A nanobody against an HPt domain from Bermanella

The surface this nanobody covers on its target, an HPt domain-containing protein from Bermanella, is mostly helical. It runs from a glutamine-bearing helix and its adjoining loop, across a patch of leucines and methionine, to a stretch rich in glycine and alanine where backbone lies exposed. All structures and changes in binding described here come from computer predictions, and none has been measured.

The target sequence is: MSDWPSQLPGLDINQALTQLGGKKNLYLRLMGMFMDGHAQDAEHIRAAANNQDWTSVYEINHALKGVTGNIAATDLYQLCVALDAKLKQENHDVAEELDQMPGAMAQLLESVETVKNLPAE

The starting nanobody is: QVQLVESGGGLVQPRGSLRLSCAASGFTSSYLIMSWYRQAPGKEREMVSTIALEFGETNYSDSVKGRFTISRDNAKNTVYLHMNSLKPEDTAVYYCNAGLVPRGPWGQGTQVTVSS

The two are predicted to dock like this:
């Protein structure tokens, strides 16, 4: 029997597995869907913001918020929530959120890779 | 924007049944996890049941396993909680939430009261 860590940087594994009934393979499938579609979202959000394309920033961030919630990616999720709240108010003073997103994504991607290499039952 | 509206609560006698509904608007395939939570007076909010919408897999807390069933109607974008064999201990406000990160904002919820 192999035990997964309860958390990794930016990833609340215990929260996810508790809600999924301990189904590690299900959690791995959700992570795979995230990696396939969203690993570049922080770069795309920054590029859109640099072009003042706030519609694209909102749309990319809103999707990222949903998918980080699906995998309990808590740090990046909270940044997405903060950015989403500002954009809904047409508040474009978002440098704090945008400056933190690339680091939060990189941290998450490293943690997801670590989980993918853990034994699943 | 995703909006979740809970309904179907009420007053029931012990061993009675209720069906709660969680209607979603603005929900996309990117929101793959739906959960029911409950909060009794003076207690912390606790998970009751979770469904992985795309995969159909379900989970239940030990306190409701065998009595409650979570299900979905994809055509109506609605998730249900079928509650049977209700006990006074099930009295709580019931909430639905999307994803594995159950942090606010929460809706108003729907009150379930099981008479003692």
């Amino acid at each position: 029997m192999s035990d997964w860590p309860s958390q990794l940087p930016g990833l609340d594994i215990n929260q996810a597995l508790t809600q999924l009934g301990g189904k590690k393979n299900l959690y791995l499938r959700l992570m795979g869907m995230f990696m396939d579609g969203h690993a570049q979202d922080a770069e795309h959000i920054r590029a859109a913001a640099n072009n003042q394309d706030w519609t694209s920033v909102y749309e990319i961030n809103h999707a990222l918020k949903g998918v980080t919630g699906n995998i309990a990616a808590t740090d990046l999720y909270q940044l997405c929530v903060a950015l989403d709240a500002k954009l809904k108010q047409e508040n474009h003073d978002v440098a704090e959120e945008l400056d933190q997103m690339p680091g939060a994504m990189a941290q998450l991607l490293e943690s997801v890779e670590t989980v993918k290499n853990l034994p699943a039952e | 924007q995703v909006q979740l509206v809970e309904s179907g609560g009420g007053l029931v006698q012990p061993r009675g049944s209720l069906r709660l509904s969680c209607a979603a608007s603005g929900f996309t395939s990117s929101y793959l996890i739906m959960s029911w939570y409950r909060q009794a007076p003076g207690k912390e909010r606790e998970m009751v049941s979770t469904i992985a919408l795309e995969f159909g897999e379900t989970n239940y807390s030990d306190s409701v396993k065998g009595r409650f069933t979570i299900s979905r109607d994809n055509a109506k974008n609605t998730v249900y909680l079928h509650m049977n064999s209700l006990k006074p201990e099930d009295t709580a406000v019931y909430y639905c939430n999307a994803g594995l990160v159950p942090r606010g904002p929460w809706g108003q919820g729907t009150q379930v009261t099981v008479s003692s």

Numbering is sequential along each chain, with no antibody scheme applied. At the outset, the binder's CDR1 lies over target Leu30, Met33, Gly66 and Asn70, its CDR2 covers Lys23 and Leu26, and its CDR3 reaches from Gln15 to Tyr77. Each step mutates the incumbent, the best design so far, and is compared with it.

The first step is p.Val101Leu in CDR3, where the valine rests against target Gly69, Ala72 and Tyr77. The mutation is expected to enhance affinity, and this design becomes the incumbent. Leucine keeps Ala72 and Tyr77 and trades Gly69 for Thr74, so its extra reach probably suits this patch. Elsewhere, binder Gln1 gains a hydrogen bond to target Tyr58, and binder Tyr31 gains one to the backbone of target His62.

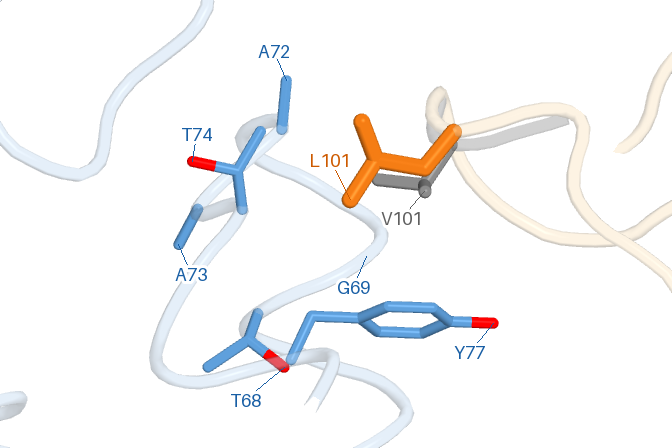
The p.Val101Leu site near target Gly69, Ala72, Thr74 and Tyr77, with the old side chain gray, the new one orange and target residues blue. Throughout, dashed lines are the polar contacts of just the one model drawn; only those that persist from model to model count as bonds in the text.

Next come p.Tyr31His, p.Leu32Tyr and p.Leu100Phe. Binder Tyr31 lies on target His62 and Gly66, and Leu32 on Leu30, Met33 and Asn70. Binder Leu100 nestles among target Ala16, Gln19, Leu20, Asn70, Ile71 and Ala72, its backbone bonding to Gln15 and Gly69. The variant ranks far worse. Tyr32 keeps its neighbours and adds Val67 but loses the backbone bond to Asn70, His31 only grazes Asn70, and Phe100 retains just Ala72. A ring may be too bulky for the leucine's niche, although the mutations cannot be separated.

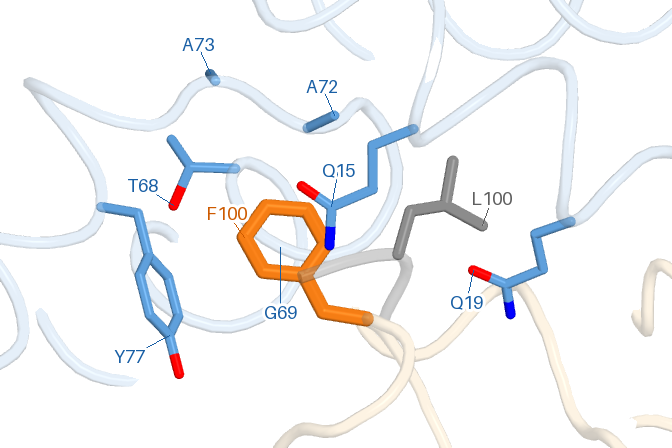
The p.Leu100Phe site with target Gln15, Gln19, Gly69 and Ala72.

The following step pairs p.Leu101Thr with p.Arg103Asp. The leucine covers target Ala72, Thr74 and Tyr77, and the arginine hydrogen-bonds to target Gln78. Together they are expected to reduce affinity. Asp103 still bonds to Gln78, whereas Thr101 reaches only Tyr77. Lost nonpolar contact is a plausible cause, though the charge reversal may also matter.

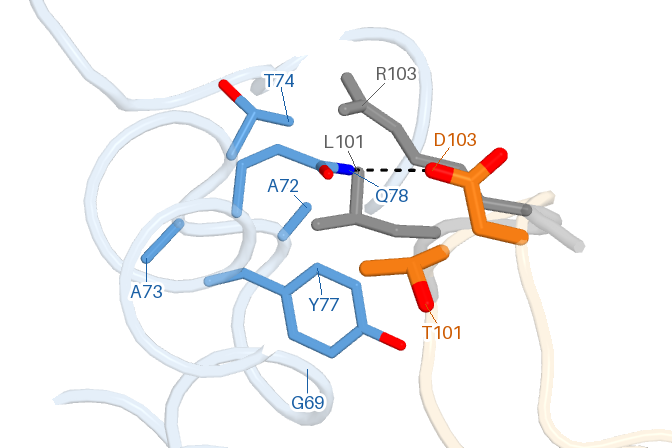
The p.Leu101Thr and p.Arg103Asp sites beside target Ala72, Thr74, Tyr77 and Gln78.

In CDR2, p.Thr50Ile replaces a threonine that only brushes target Gln19 in the incumbent. Predicted affinity falls sharply. Isoleucine does sit against Gln19, and the backbone of binder Leu100 gains a bond to it, but binder Ser35 loses its own. The bonds from binder Asn59 to target Thr18 and from Tyr31 to His62 also go. A larger, greasy side chain seems to upset the polar arrangement around the glutamine.

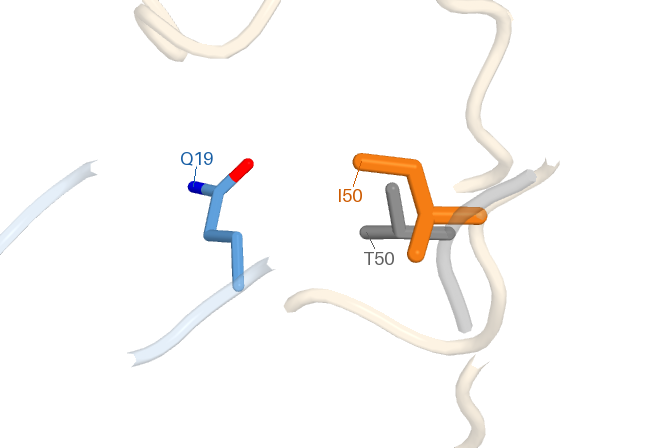
The p.Thr50Ile site next to target Gln19.

Another step combines p.Tyr31Trp, p.Ile33Leu and p.Pro102Asn. The tyrosine contacts target His62 and Gly66, the isoleucine Leu30 and Asn70, and the proline Gln15. This design ranks far below the incumbent. Trp31 and Asn102 make only glancing contacts, while Leu33 keeps target Leu30 and swaps Asn70 for Leu20. Binder Leu32 also loses its backbone bond to Asn70, suggesting that CDR1 no longer seats well.

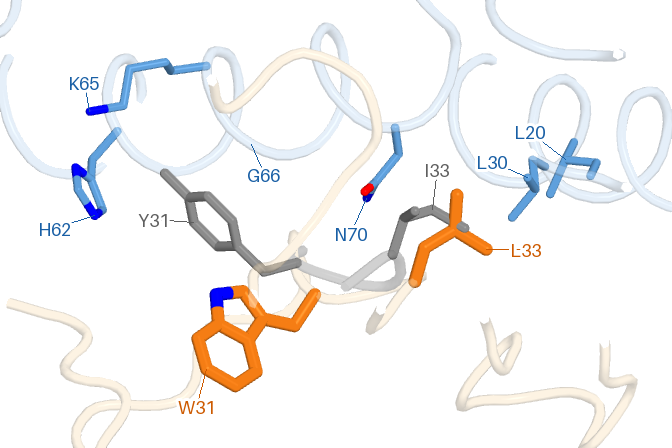
The p.Tyr31Trp and p.Ile33Leu sites with target Leu20, Leu30, His62, Gly66 and Asn70.

The same CDR1 positions change in p.Tyr31Thr and p.Ile33Tyr, joined by p.Asn59Ser. That asparagine bonds to the backbone of target Thr18 and Gln19 and lies against Leu20 and Gly21. The result ranks far worse. The complex cannot be placed reliably, so there are no new contacts to interpret and no way to single out a cause.

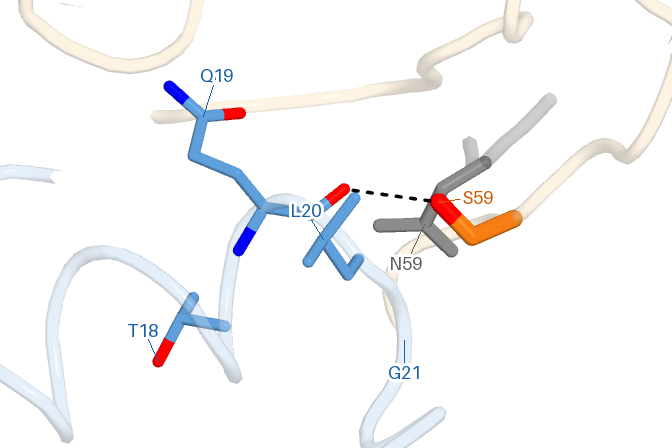
The p.Asn59Ser site with target Thr18, Gln19, Leu20 and Gly21.

Now p.Leu101Thr and p.Arg103Asp return, again replacing the residues that meet target Ala72, Thr74, Tyr77 and Gln78. With them comes p.Ala52Phe, at an alanine touching target Leu26. A large reduction in affinity is expected. Phe52 reaches Leu20 as well as Leu26, but binder Leu32 leaves target Leu30 and Tyr31 leaves His62. Since the CDR3 pair alone costs less, the ring appears to add harm of its own, perhaps by pushing CDR1 out of place.

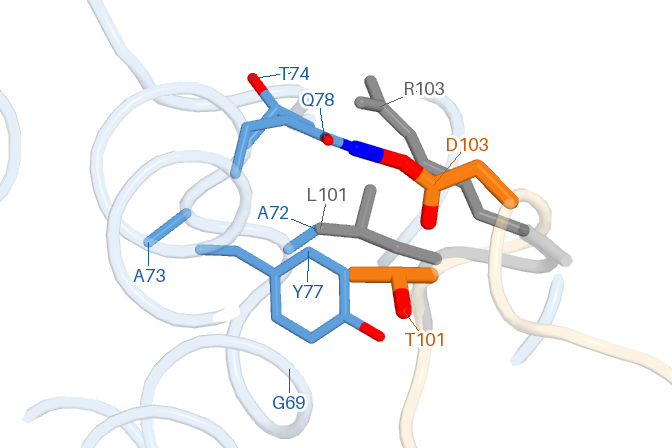
The p.Leu101Thr and p.Arg103Asp sites with target Gly69, Tyr77 and Gln78.

Aromatic rings enter with p.Gly26Tyr and p.Asn59Phe. The glycine's backbone bonds to target His62, and the asparagine bonds to the backbone of target Thr18 and Gln19. The pair ranks far worse. Tyr26 hardly meets His62, and Phe59 lies against Leu20, Lys23 and Leu26. Its side chain cannot make the asparagine's hydrogen bonds, which may explain part of the loss.

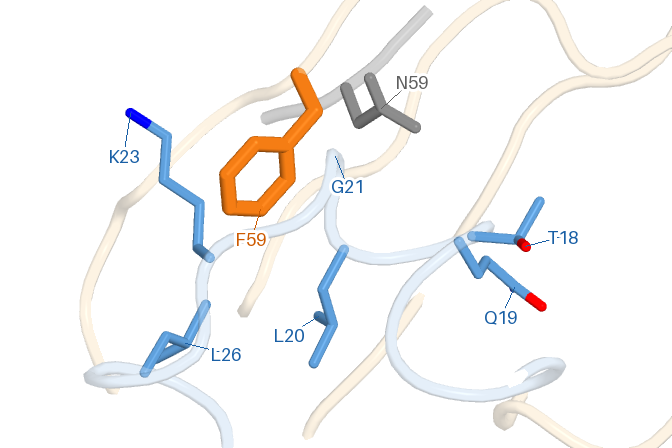
The p.Asn59Phe site among target Thr18, Gln19, Leu20, Lys23 and Leu26.

The next step spans the CDRs with p.Leu32Phe, p.Thr58Leu and p.Leu101Ile. Binder Leu32 touches target Leu30, Met33 and Asn70, the Thr58 backbone bonds to Lys23, and Leu101 covers Ala72, Thr74 and Tyr77. Affinity is expected to drop steeply. Ile101 keeps its patch and adds Gly69, but Phe32 retains only a faint contact with Asn70. Leu58 gives up the backbone bond while settling against Leu20, Lys23 and Leu26. The contacts point toward CDR1 and CDR2, without proving either responsible.

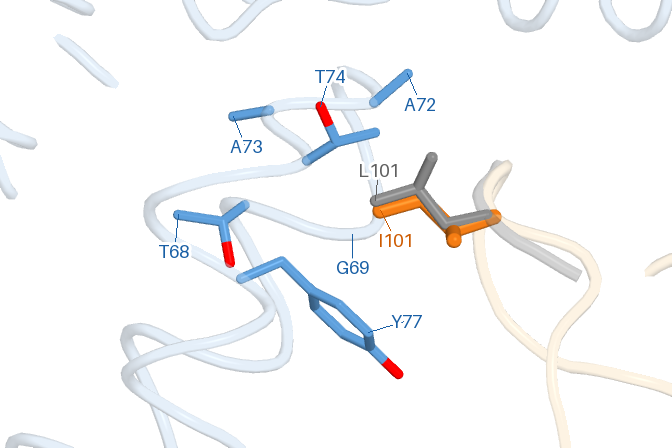
The p.Leu101Ile site with target Gly69, Ala72, Thr74 and Tyr77.

Then p.Leu32Asn is paired with p.Arg103Ile, replacing the leucine on target Leu30, Met33 and Asn70 and the arginine bonded to Gln78. The design ranks better and takes over as the incumbent, retaining Leu101. Asn32 lets go of Met33 but keeps Leu30 and the backbone bond to Asn70, and the backbone of binder Ile33 now bonds to Asn70 too. Ile103 leans on target Tyr77. Either better seating of CDR1 or this new nonpolar contact could account for the gain.

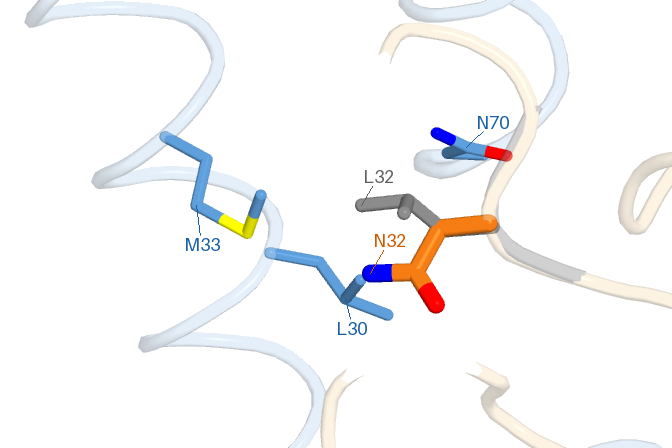
The p.Leu32Asn site with target Leu30, Met33 and Asn70.

On this background come p.Ser29Phe, p.Ala52Val and p.Phe55Leu. The serine has no lasting target contact, the alanine touches target Leu26, and the phenylalanine spreads over Leu26, Arg29, Leu30 and Met33. The combination is expected to reduce affinity. Binder Phe29 finds no stable partner and Val52 stays on Leu26, while Leu55 keeps only target Arg29. Uncovering the hydrophobic patch is the likeliest cost.

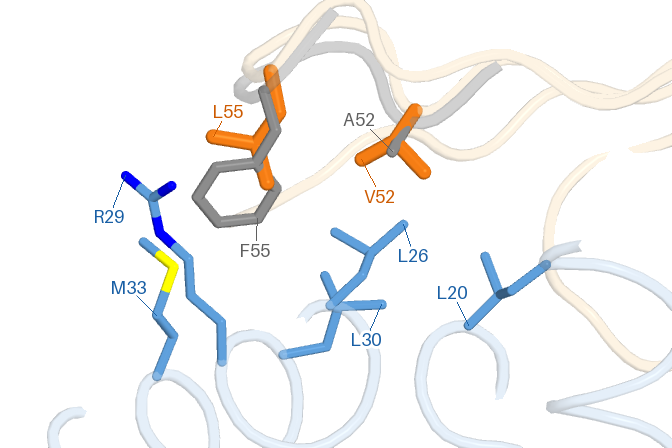
The p.Phe55Leu and p.Ala52Val sites over target Leu26, Arg29, Leu30 and Met33.

The mutation p.Ala52Val is tried again, this time with p.Pro102Lys and p.Ile103Ser. The old residues touch target Leu26, Gln15 and Tyr77, respectively. This set is expected to enhance affinity, and all of it passes into the new incumbent. Val52 and Lys102 keep their predecessors' partners, while Ser103 scarcely reaches Tyr77. Binder Thr28 gains target His62 and Leu100 gains contact with Ala72, but several hydrogen bonds disappear, including that from Tyr31 to His62. The contacts do not clearly explain the improvement.

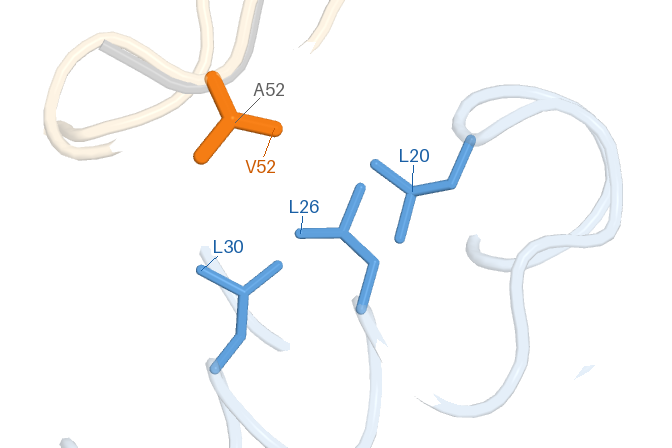
The p.Ala52Val site near target Leu20, Leu26 and Leu30.

A single mutation follows, p.Gly26Leu, at a glycine that now only skims target His62. The ranking is essentially unchanged, and the incumbent stays. The leucine makes no persistent contact, and binder Thr28 loses His62, so this edge of the interface probably contributes little.

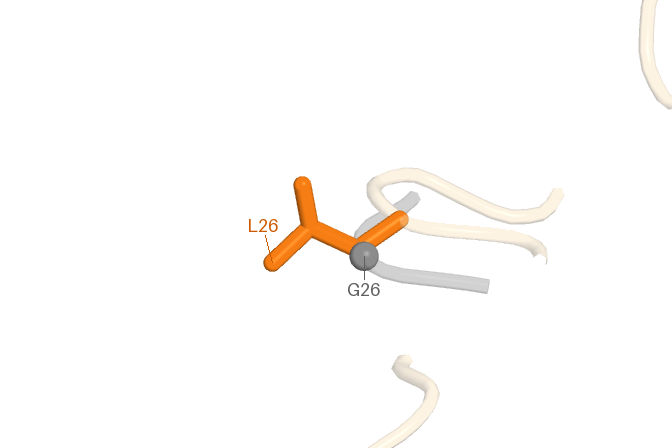
The p.Gly26Leu site, with no target residue close enough to be drawn.

With p.Ser30Gly, the binder changes a serine that rests on target Ala63 and Gly66 and bonds through its backbone to Asn70. Predicted affinity stays about the same, so the serine is kept. Glycine preserves the backbone bond and gives up the other contacts, suggesting that the side chain adds little.

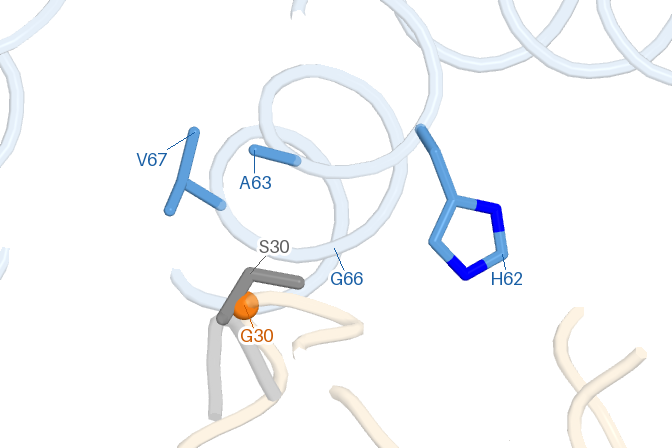
The p.Ser30Gly site beside target His62, Ala63, Gly66 and Val67.

The next set is p.Tyr31Glu, p.Phe55His and p.Ser103Asn. The tyrosine lies on target Gly66, the phenylalanine covers Leu26, Arg29 and Met33, and the serine grazes Tyr77. It ranks far worse. Glu31 and Asn103 keep similar contacts, but His55 bonds to Arg29 and leaves Leu26 and Met33. Binder Glu57 also switches its salt bridge from target Lys23 to Arg29. These polar contacts seem a poor substitute for hydrophobic cover, though the new charge at binder position 31 may contribute.

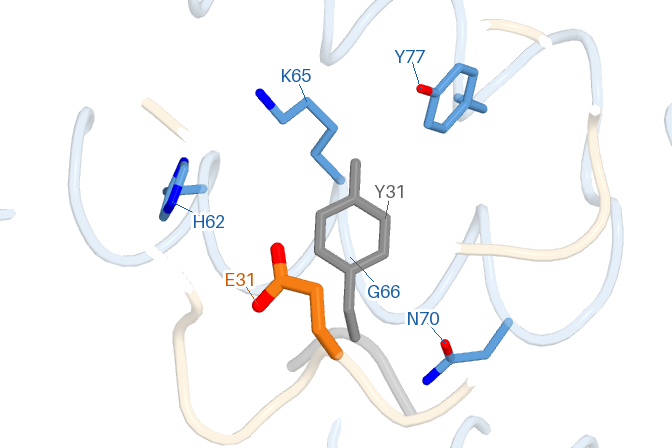
The p.Tyr31Glu site with target His62, Lys65, Gly66 and Asn70.

Returning to the serine that touches target Ala63, Gly66 and Asn70, p.Ser30Lys introduces a long, charged side chain. No appreciable change in affinity is expected, and the incumbent is retained. Lys30 holds no consistent contact, not even the backbone bond to Asn70. Binder Ile33 loses target Leu30, while Asn59 regains its bond to Thr18. As with glycine, the position appears forgiving.

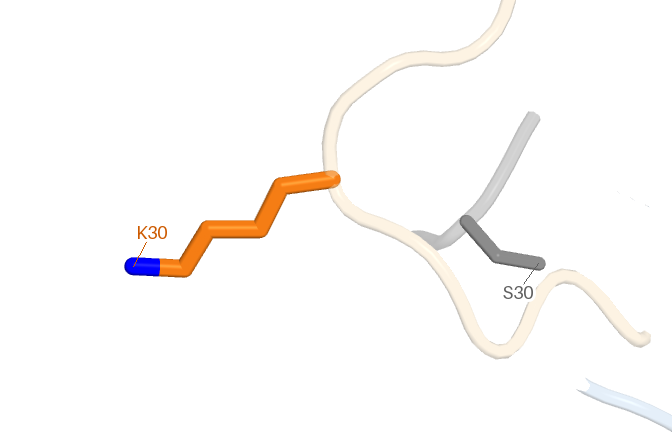
The p.Ser30Lys site, with the old binder laid onto the new pose and no target residue near enough to be drawn.

The best design overall carries p.Leu32Asn, p.Ala52Val, p.Val101Leu, p.Pro102Lys and p.Arg103Ser relative to the start. It ranks far better than the starting nanobody, and its interface is predicted with confidence.

Its sequence is: QVQLVESGGGLVQPRGSLRLSCAASGFTSSYNIMSWYRQAPGKEREMVSTIVLEFGETNYSDSVKGRFTISRDNAKNTVYLHMNSLKPEDTAVYYCNAGLLKSGPWGQGTQVTVSS

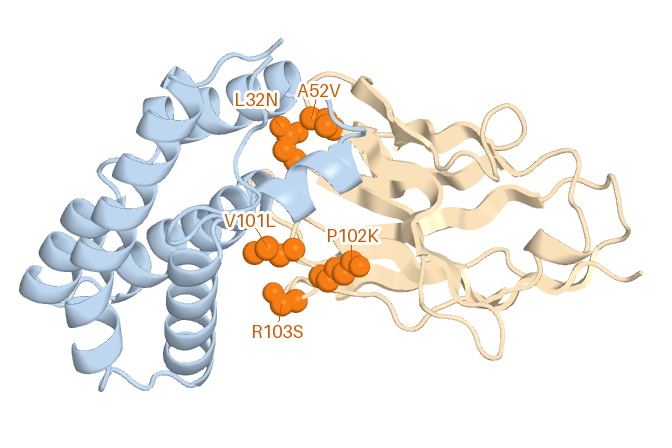
The whole final complex, with the target pale blue, the binder pale orange and the side chains that differ from the start as orange spheres.

The predictions favor a binder that combines close-fitting nonpolar side chains with polar contacts around target Gln19 and Asn70. In CDR3, binder Leu100 fills the niche by target Ala16, Leu20 and Ile71, and Leu101 suits the Ala72, Thr74 and Tyr77 patch better than valine. In CDR2, the preferred arrangement is a small residue such as valine at position 52 and Phe55 over target Leu26 and Met33, with Glu57 paired to Lys23. Around target Gln19, binder Ser35, Tyr37 and Asn59 supply hydrogen bonds, and position 50 does better with threonine than isoleucine. CDR1 is favored with Tyr31 on target Gly66, Asn32 bonding through its backbone to Asn70, and Ile33 on Leu30, while positions 26 and 30 allow some freedom.

The predictions argue against added bulk at binder position 50 and probably against a ring at 52. Designs with new rings at 32, 59 or 100, or without Tyr31 or Phe55, also rank worse, but those changes always come with others, so each is a weaker warning.